# Shaping a nanobody against a bacterial DUF3795 protein

The target is a bacterial protein containing a DUF3795 domain, and the binder is a nanobody, a single antibody domain with three binding loops, CDR1 to CDR3.

Target sequence: MADIIPLDDKLETSREKKASLRRKQKAVAVRRVVQCTNCNLKCEKCGTQVEPGAGCTQERCPHSRIPYRFCEACEEEYLDYIERIQGRGDPDCYWHNEEWIDAWRKWIDYQGSIDRYVKSKEFLRLIQEFKQP

Starting nanobody: QVQLQESGGGLVQAGGSLRLSCAASGSISDFFSVGWYRQAPGKQRELVAHSSVRRSPKYADSVKGRFTISRDNAKNTVYLQMNSLKPEDTAVYYCNALEFSGGDDIEQYWGQGTQVTVSS

A model of the two together, with the target as the first chain:
Amino acid sequence: MADIIPLDDKLETSREKKASLRRKQKAVAVRRVVQCTNCNLKCEKCGTQVEPGAGCTQERCPHSRIPYRFCEACEEEYLDYIERIQGRGDPDCYWHNEEWIDAWRKWIDYQGSIDRYVKSKEFLRLIQEFKQP
Amino acid sequence: QVQLQESGGGLVQAGGSLRLSCAASGSISDFFSVGWYRQAPGKQRELVAHSSVRRSPKYADSVKGRFTISRDNAKNTVYLQMNSLKPEDTAVYYCNALEFSGGDDIEQYWGQGTQVTVSS
Repeated sequence: MADIIPLDDKLETSREKKASLRRKQKAVAVRRVVQCTNCNLKCEKCGTQVEPGAGCTQERCPHSRIPYRFCEACEEEYLDYIERIQGRGDPDCYWHNEEWIDAWRKWIDYQGSIDRYVKSKEFLRLIQEFKQP
Repeated sequence: QVQLQESGGGLVQAGGSLRLSCAASGSISDFFSVGWYRQAPGKQRELVAHSSVRRSPKYADSVKGRFTISRDNAKNTVYLQMNSLKPEDTAVYYCNALEFSGGDDIEQYWGQGTQVTVSS
């Protein structure tokens, strides 16, 4: 007993498949930019697990408003990068050369581009459309 | 508006000691770096000492072993202990603080300066 499927039903099934694919695309696009709930536990640079609030309280953080969530190693590198662009880096760290500095600067530039993207009207619209039933 | 105010400068004989103080209007734990610069007449301002988060204090070669930077977070004050002073240490000493502003942008704050004069 094969059912006869009218042409209109085939078109609606194709539209339903396209809509499902589009919703999956939107979810992927959001996840690539906005990290999951547990992503607050990972270093933004290398992905290493970090402990929530490790070495810092809300009021008197010894890492004083560092604009990224880093593991201890990446934080140390970031601070040396900052010192080097101020002309005061550790001279014994010879591997923190001009290429290393350039790589850090580009990573920071990329973070700025991502921040601008997540604040763009098109991305905010994407977020709104993704969360609606 | 963070404000920095130096004190403790003055006239001292060679071989003597002084302790400079820098009081901050805000919490000094908010700065990733605090330090001291000095400027003698006719010379460029030079770094004397600085204390950055997670790093050992750094000193200019000309003052190593004689000067010590320290801080008292409870008093929001940074100190420069200057021992075995020499006439070439004569300068206006400035307190400096650095704060992250975002990415790799830095805000700088400076005090008004305090005169240190070392007589021979």

The site combines a helical stretch of the target from Glu75 to Gln86, helical Arg105 and Ile108, a loop from Pro62 to Tyr68, and the loop residue Arg88. Numbering runs sequentially along each chain and follows no antibody scheme.

All structures and binding effects here come from computation, not measurement. Each variant is compared with its parent, the best design up to that point.

## CDR3 and CDR1 near Tyr78 and Arg88

True or false: the variant with Gly103 to Trp, in CDR3, would outperform the parent in binding the target.

Prediction: False, it would underperform by a wide margin. The binder's Gly103 hydrogen-bonds through its backbone to the target's Tyr78. With tryptophan, no reliable binding pose emerges. A backbone lying this close to the target probably leaves too little room for a bulky double ring.

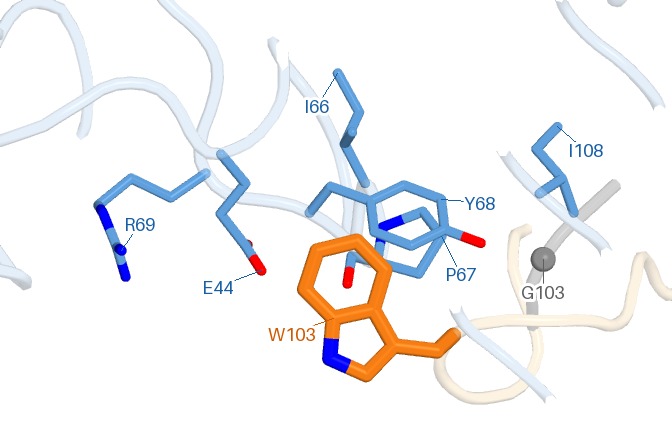
Gly103 to Trp is laid onto the parent's pose near the target's Pro67, Tyr68 and Ile108, with the old residue gray, the new one orange and the target blue. In every panel, a dashed line is a polar contact in that particular model; a bond that most other predictions lack is treated as absent in the text.

Does Ser33 to Val, in CDR1, make the binder–target association less stable?

Prediction: Yes, association becomes much less stable. Ser33 hydrogen-bonds to the target's Arg88, while the valine variant has no dependable placement on the target. Valine is only a little larger but lacks a hydroxyl, which suggests that the polar contact matters.

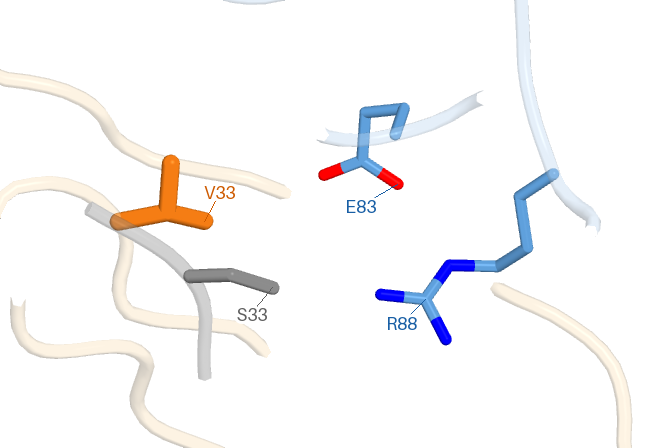
Ser33 to Val is shown with the target's Glu83 and Arg88.

True or false: Asp104 to Asn, in CDR3, would boost the binder's affinity for the target.

Prediction: False; affinity drops sharply. Asp104 hydrogen-bonds to the target's Tyr81 and rests against Tyr81, Ile85 and Ile108. Asparagine has nearly the same shape, yet the complex can no longer be modelled with confidence. The position may need the negative charge, or the stronger hydrogen-bond acceptor that comes with it.

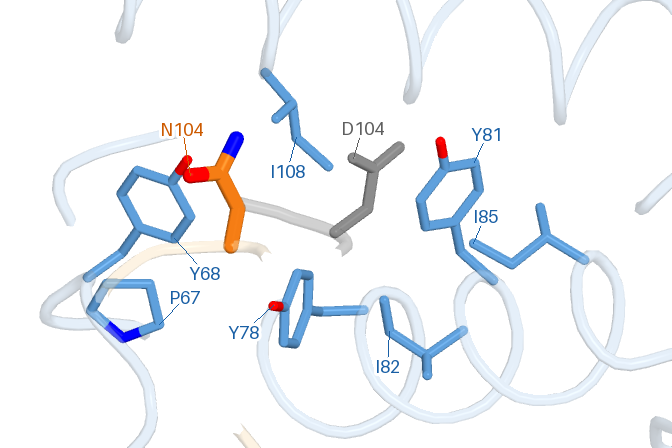
Asp104 to Asn is shown with the target's Tyr78, Tyr81, Ile85 and Ile108.

True or false: the variant with Ser33 to Leu would bind the target better than the parent.

Prediction: False, it would bind far worse. Like valine, leucine cannot replace serine's hydrogen bond to the target's Arg88, and again no convincing pose is found. Together, the two results suggest that a hydrocarbon side chain is a poor neighbour for the arginine at this spot.

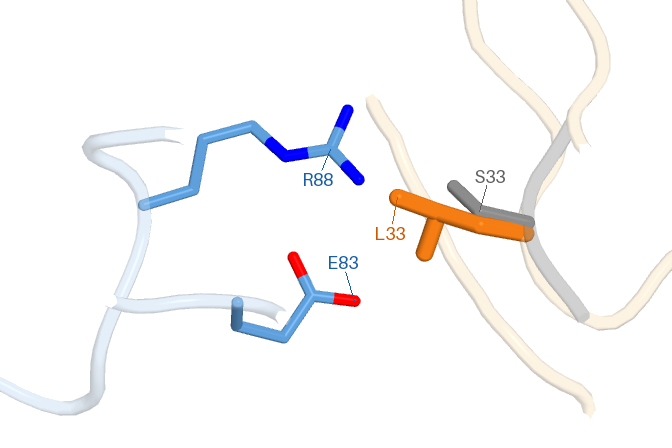
Ser33 to Leu is laid onto the parent's pose beside the target's Glu83 and Arg88.

## The surface around Ile82

Do Ser27 to Met and Ser29 to Arg in CDR1, together with Phe100 to Asn in CDR3, destabilize the association?

Prediction: Yes, association becomes far less stable. In the parent, Ser27 has no lasting contact, Ser29 only grazes the target's Ser64, and Phe100 lies against the target's Arg65, Ile66, Tyr78 and Ile82. The variant has no trustworthy pose. Putting a small polar amide on that largely hydrophobic patch is a plausible cause, but the three mutations cannot be separated.

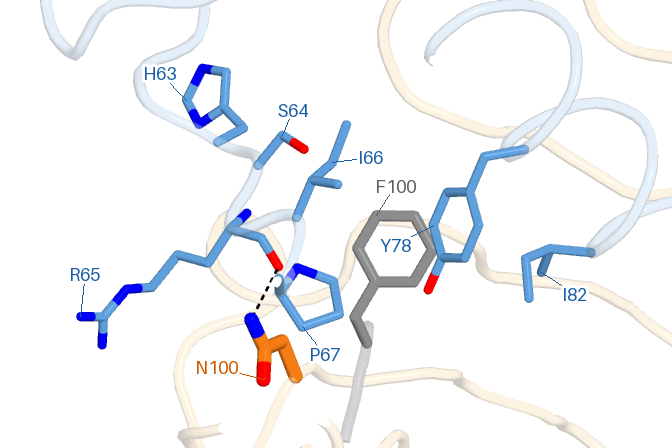
Phe100 to Asn is shown with the target's Arg65, Ile66, Tyr78 and Ile82.

True or false: Phe32 to Tyr, in CDR1, would raise affinity for the target.

Prediction: True, affinity goes up. Phe32 sits against the target's Ile82. Tyrosine keeps that contact and also touches and hydrogen-bonds to the target's Glu83. The gain probably comes from adding a hydroxyl within reach of a carboxylate while preserving the ring. This variant becomes the parent.

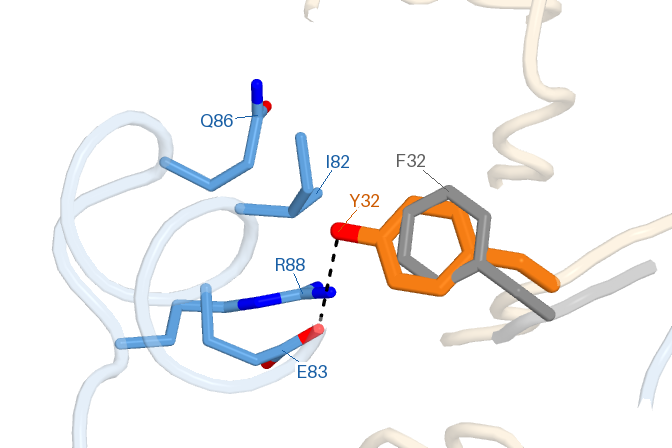
Phe32 to Tyr is shown with the target's Ile82, Glu83, Gln86 and Arg88.

True or false: the variant with Phe100 to Ile would outperform the parent in binding.

Prediction: False, the two would roughly tie. Isoleucine gives up the ring's contacts with the target's Arg65, Ile66 and Ile82, keeps Tyr78 and picks up Pro67. The patch seems to accept a nonaromatic hydrophobic side chain. The parent keeps Phe100.

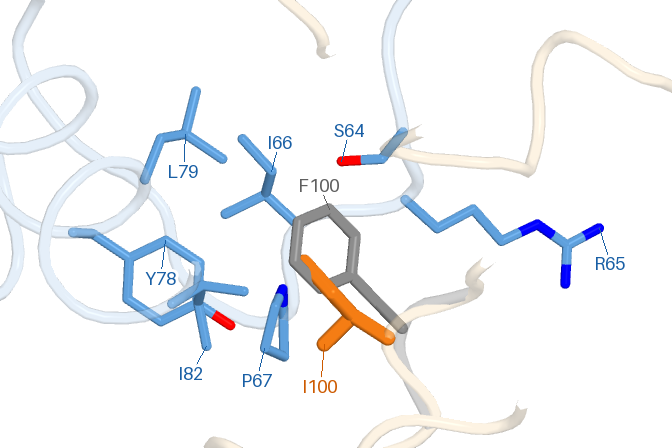
Phe100 to Ile is shown with the target's Ile66, Pro67, Tyr78 and Ile82.

## CDR2 and the acidic helix face

Does Ser52 to Lys, in CDR2, make the association less stable?

Prediction: Yes, association becomes less stable. Serine hydrogen-bonds to the target's Glu83. Lysine forms a salt bridge with it, but also brings a positive charge close to the target's Arg88. The binder's Tyr32 trades packing on Glu83 for Leu79, His50 loses its contact with Arg88, and Arg55 loses Leu79. Repulsion and crowding probably outweigh the new ion pair.

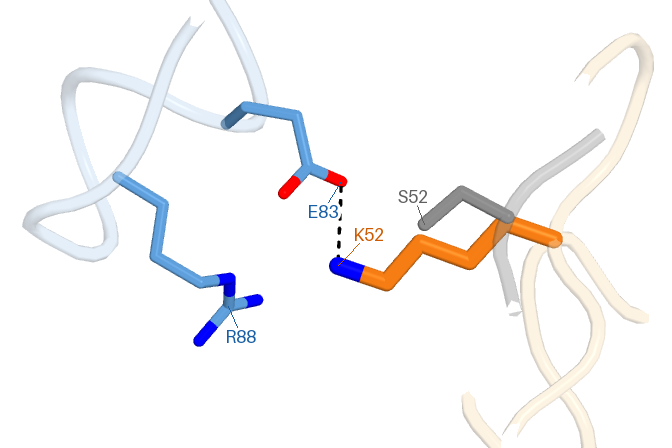
Ser52 to Lys is shown with the target's Glu83 and Arg88.

True or false: Arg55 to Phe, in CDR2, would boost affinity.

Prediction: False; affinity falls steeply. Arg55 forms salt bridges with the target's Glu76 and Asp80, hydrogen-bonds to the Glu76 backbone, and lies along Leu79 and Asp80. Phenylalanine can supply none of the polar bonds, and the variant's pose is unreliable. This parent appears to depend on those bonds.

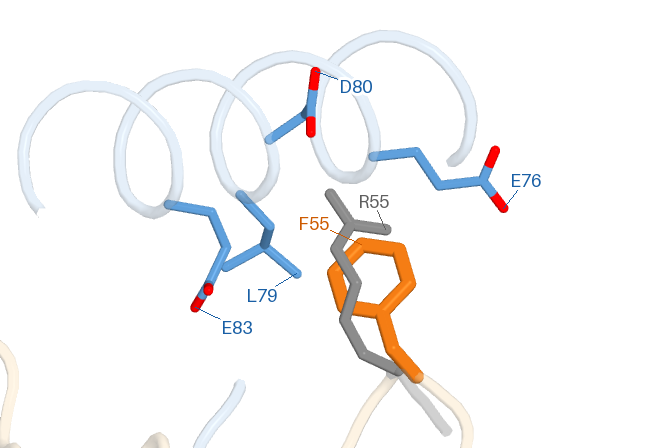
Arg55 to Phe is shown with the target's Glu76, Leu79, Asp80 and Glu83.

True or false: a variant combining His50 to Tyr in CDR2 with Phe100 to Ile and Ile106 to Val in CDR3 would outperform the parent.

Prediction: True, it would bind better. Tyr50 rests against the target's Arg88 as histidine did, Ile100 again meets Pro67 and Tyr78, and Val106 touches Gln86 where isoleucine touched Ile82. The binder's Arg54 loses contact with Leu79, and Arg55 loses its salt bridge to Asp80.

These contacts do not readily explain the gain. Ile100 alone made little difference, so the benefit presumably involves Tyr50, Val106 or the combination. All three pass into the new parent.

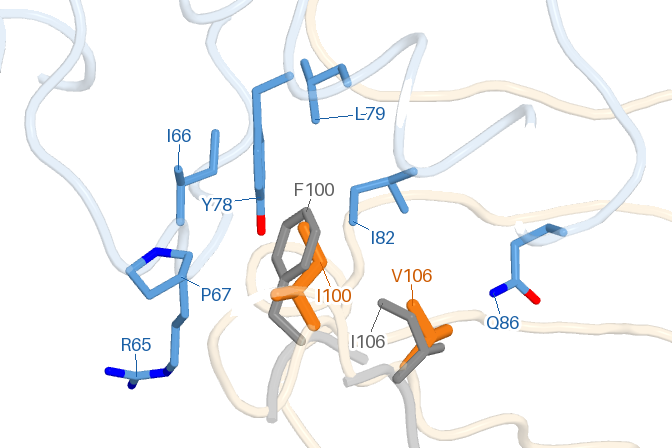
Phe100 to Ile and Ile106 to Val are shown with the target's Pro67, Tyr78, Ile82 and Gln86.

Does Ser52 to Tyr weaken the association?

Prediction: Yes, association becomes less stable. Tyrosine hydrogen-bonds to the target's Glu83, as serine does, and adds packing against it. The binder's Tyr50 gains a hydrogen bond to the target's Arg88, but Ser33 loses its own. As with lysine, a large side chain here seems to disturb its neighbours.

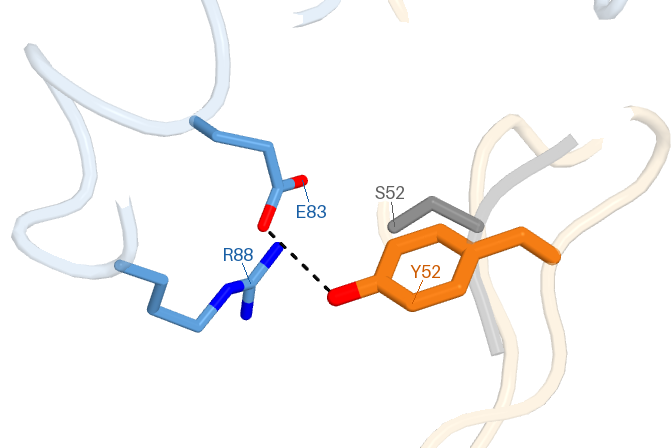
Ser52 to Tyr is shown with the target's Glu83 and Arg88.

True or false: Arg55 to Phe would raise affinity in the parent that now carries Tyr50, Ile100 and Val106.

Prediction: False; affinity stays about level. Arginine's bonds to the target's Glu76 give way to a ring lying on Leu79, Asp80 and Glu83. The binder's Arg54 regains Leu79, and its Glu99 pairs with the target's Arg65. This parent has already lost the Asp80 salt bridge, which may be why a previously costly mutation is now tolerated. The parent retains Arg55.

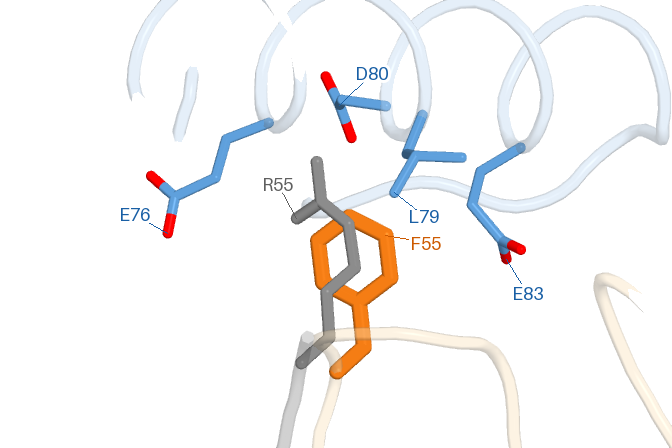
Arg55 to Phe is shown with the target's Glu76, Leu79, Asp80 and Glu83.

True or false: a variant with Tyr50 to His, Arg55 to Phe and, in CDR3, Ser101 to Arg would bind better than the parent.

Prediction: False, it would bind far worse. His50 only brushes the target's Glu83 and Arg88, where tyrosine packed against Arg88. Phe55 gives up arginine's bonds to Glu76 and rests on Leu79 alone. Neither residue at binder position 101 makes a steady contact.

The binder's Asp30 and Glu99 gain bonds to Arg65, but Ser33 loses Arg88, Ile100 loses Pro67 and Asp104 loses Ile85. Both variants pairing His50 with Phe55 fare badly, hinting that Phe55 needs Tyr50, though Arg101 could also contribute here.

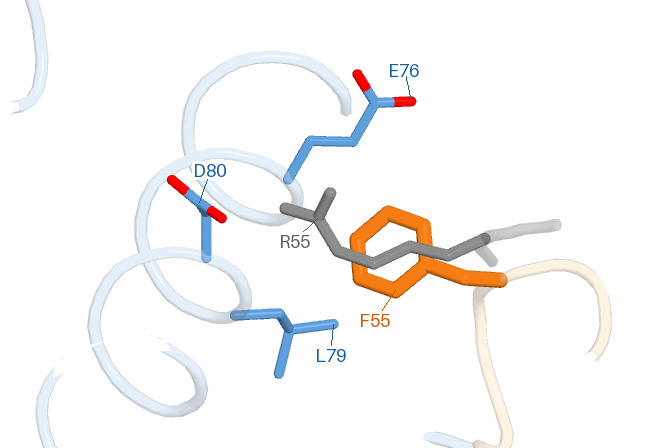
Arg55 to Phe is shown with the target's Glu76, Leu79 and Asp80.

## The two loops beside Tyr78 and Glu83

Do Ile100 to Leu and Gly103 to Pro, both in CDR3, make the association less stable?

Prediction: Yes, association becomes less stable. Leu100 keeps the target's Tyr78 and exchanges Pro67 for Ile66 and Ile82. Pro103 preserves the backbone hydrogen bond to Tyr78 and adds contacts with Tyr68 and Ile108. The binder's Arg55 recovers its salt bridge to Asp80, but Tyr32 loses its hydrogen bond to Glu83 and Asp104 no longer touches Ile85. Those losses may outweigh the added packing, though neither mutation can be singled out.

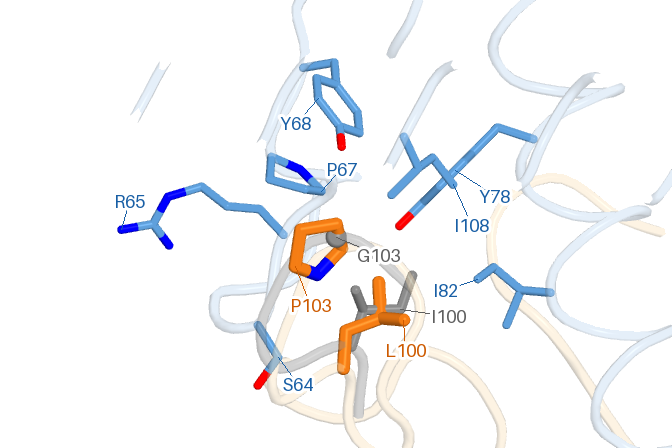
Ile100 to Leu and Gly103 to Pro are shown with the target's Pro67, Tyr68, Tyr78, Ile82 and Ile108.

True or false: Ser52 to Gly, Arg55 to Tyr and Gly103 to Asp would together boost affinity.

Prediction: False; affinity goes down a long way. In the parent, these binder positions bond to the target's Glu83, Glu76 and Tyr78, respectively. The variant has no credible pose. Glycine removes a hydroxyl, tyrosine removes a positive charge, and aspartate adds a charge in a seemingly tight space, so any of them could be responsible.

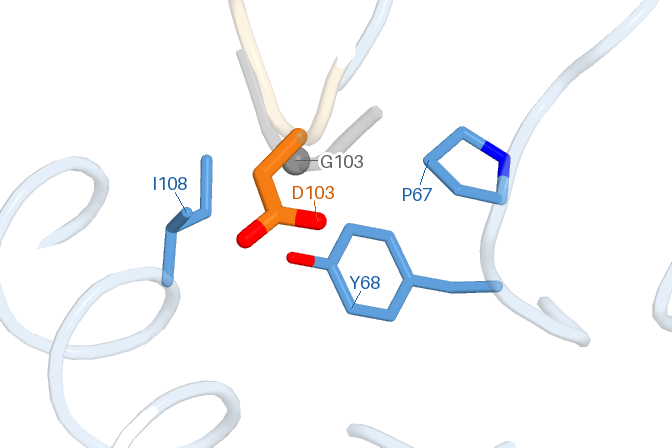
Gly103 to Asp is shown with the target's Pro67, Tyr68 and Ile108.

True or false: the variant with Ser52 to Val and Arg55 to Phe would outperform the parent in binding.

Prediction: True, it would outperform it. Val52 replaces serine's hydrogen bond to the target's Glu83 with packing, and Phe55 trades arginine's bonds to Glu76 for packing on Glu76 and Leu79. The binder's Arg54 again meets Leu79, and Glu99 pairs with Arg65.

Phe55 alone tied with this parent, so Val52 appears to make the difference, at least alongside Phe55. It may be compact enough to fit where lysine and tyrosine disturb their neighbours. Both mutations are kept.

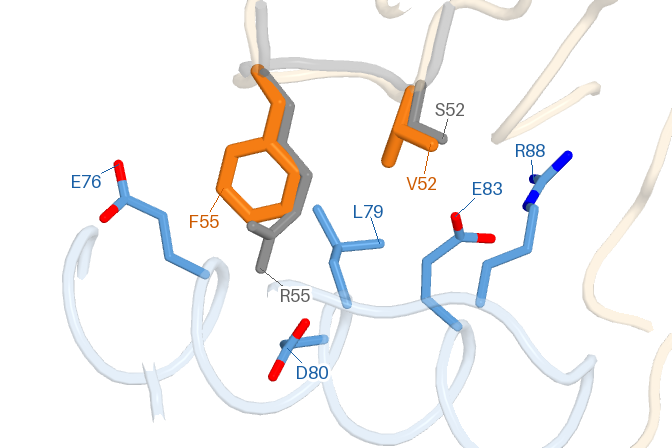
Ser52 to Val and Arg55 to Phe are shown with the target's Glu76, Leu79, Glu83 and Arg88.

## The whole interface

That last variant is the best design overall. It differs from the start by Tyr32, Tyr50, Val52, Phe55, Ile100 and Val106, is predicted to bind far better, and has a confidently modelled interface.

Final nanobody: QVQLQESGGGLVQAGGSLRLSCAASGSISDFYSVGWYRQAPGKQRELVAYSVVRFSPKYADSVKGRFTISRDNAKNTVYLQMNSLKPEDTAVYYCNALEISGGDDVEQYWGQGTQVTVSS

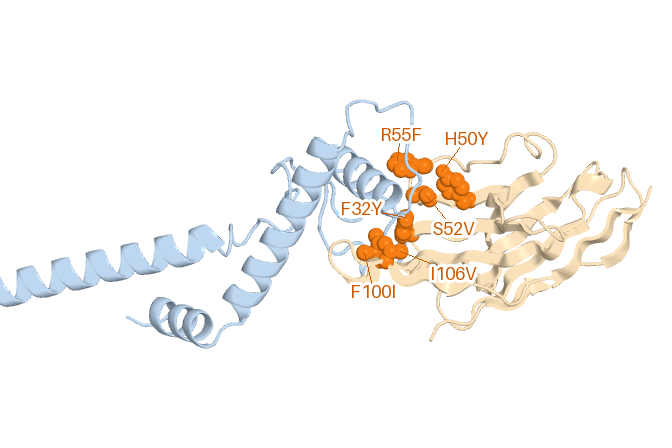
The final complex shows the target in pale blue and the binder in pale orange, with side chains that differ from the start as orange spheres.

The predictions favor keeping three binder residues: Ser33 for the target's Arg88, Gly103 for a close backbone approach to Tyr78, and Asp104 for Tyr81. They also favor Tyr32, which covers the target's Ile82 while hydrogen-bonding to Glu83, and a hydrophobic residue, phenylalanine or isoleucine, at binder position 100 against Tyr78. Tyr50 on the target's Arg88 and Val106 on Gln86 are supported only as part of a group.

Along the acidic helix, they favor a compact residue at binder position 52, with valine doing best when paired with Phe55. Position 55 takes arginine, or phenylalanine in a design that also has Tyr50, Ile100 and Val106. The binder's Val53 and Arg54 also meet this helix, while its Asp30 and Glu99 pair with the target's Arg65, though none of these was varied.

The predictions argue against hydrocarbon side chains at binder position 33, bulk at 52 or 103, and a neutral amide at 104. They also caution against a new salt bridge or extra packing that costs neighbouring residues their contacts with the target.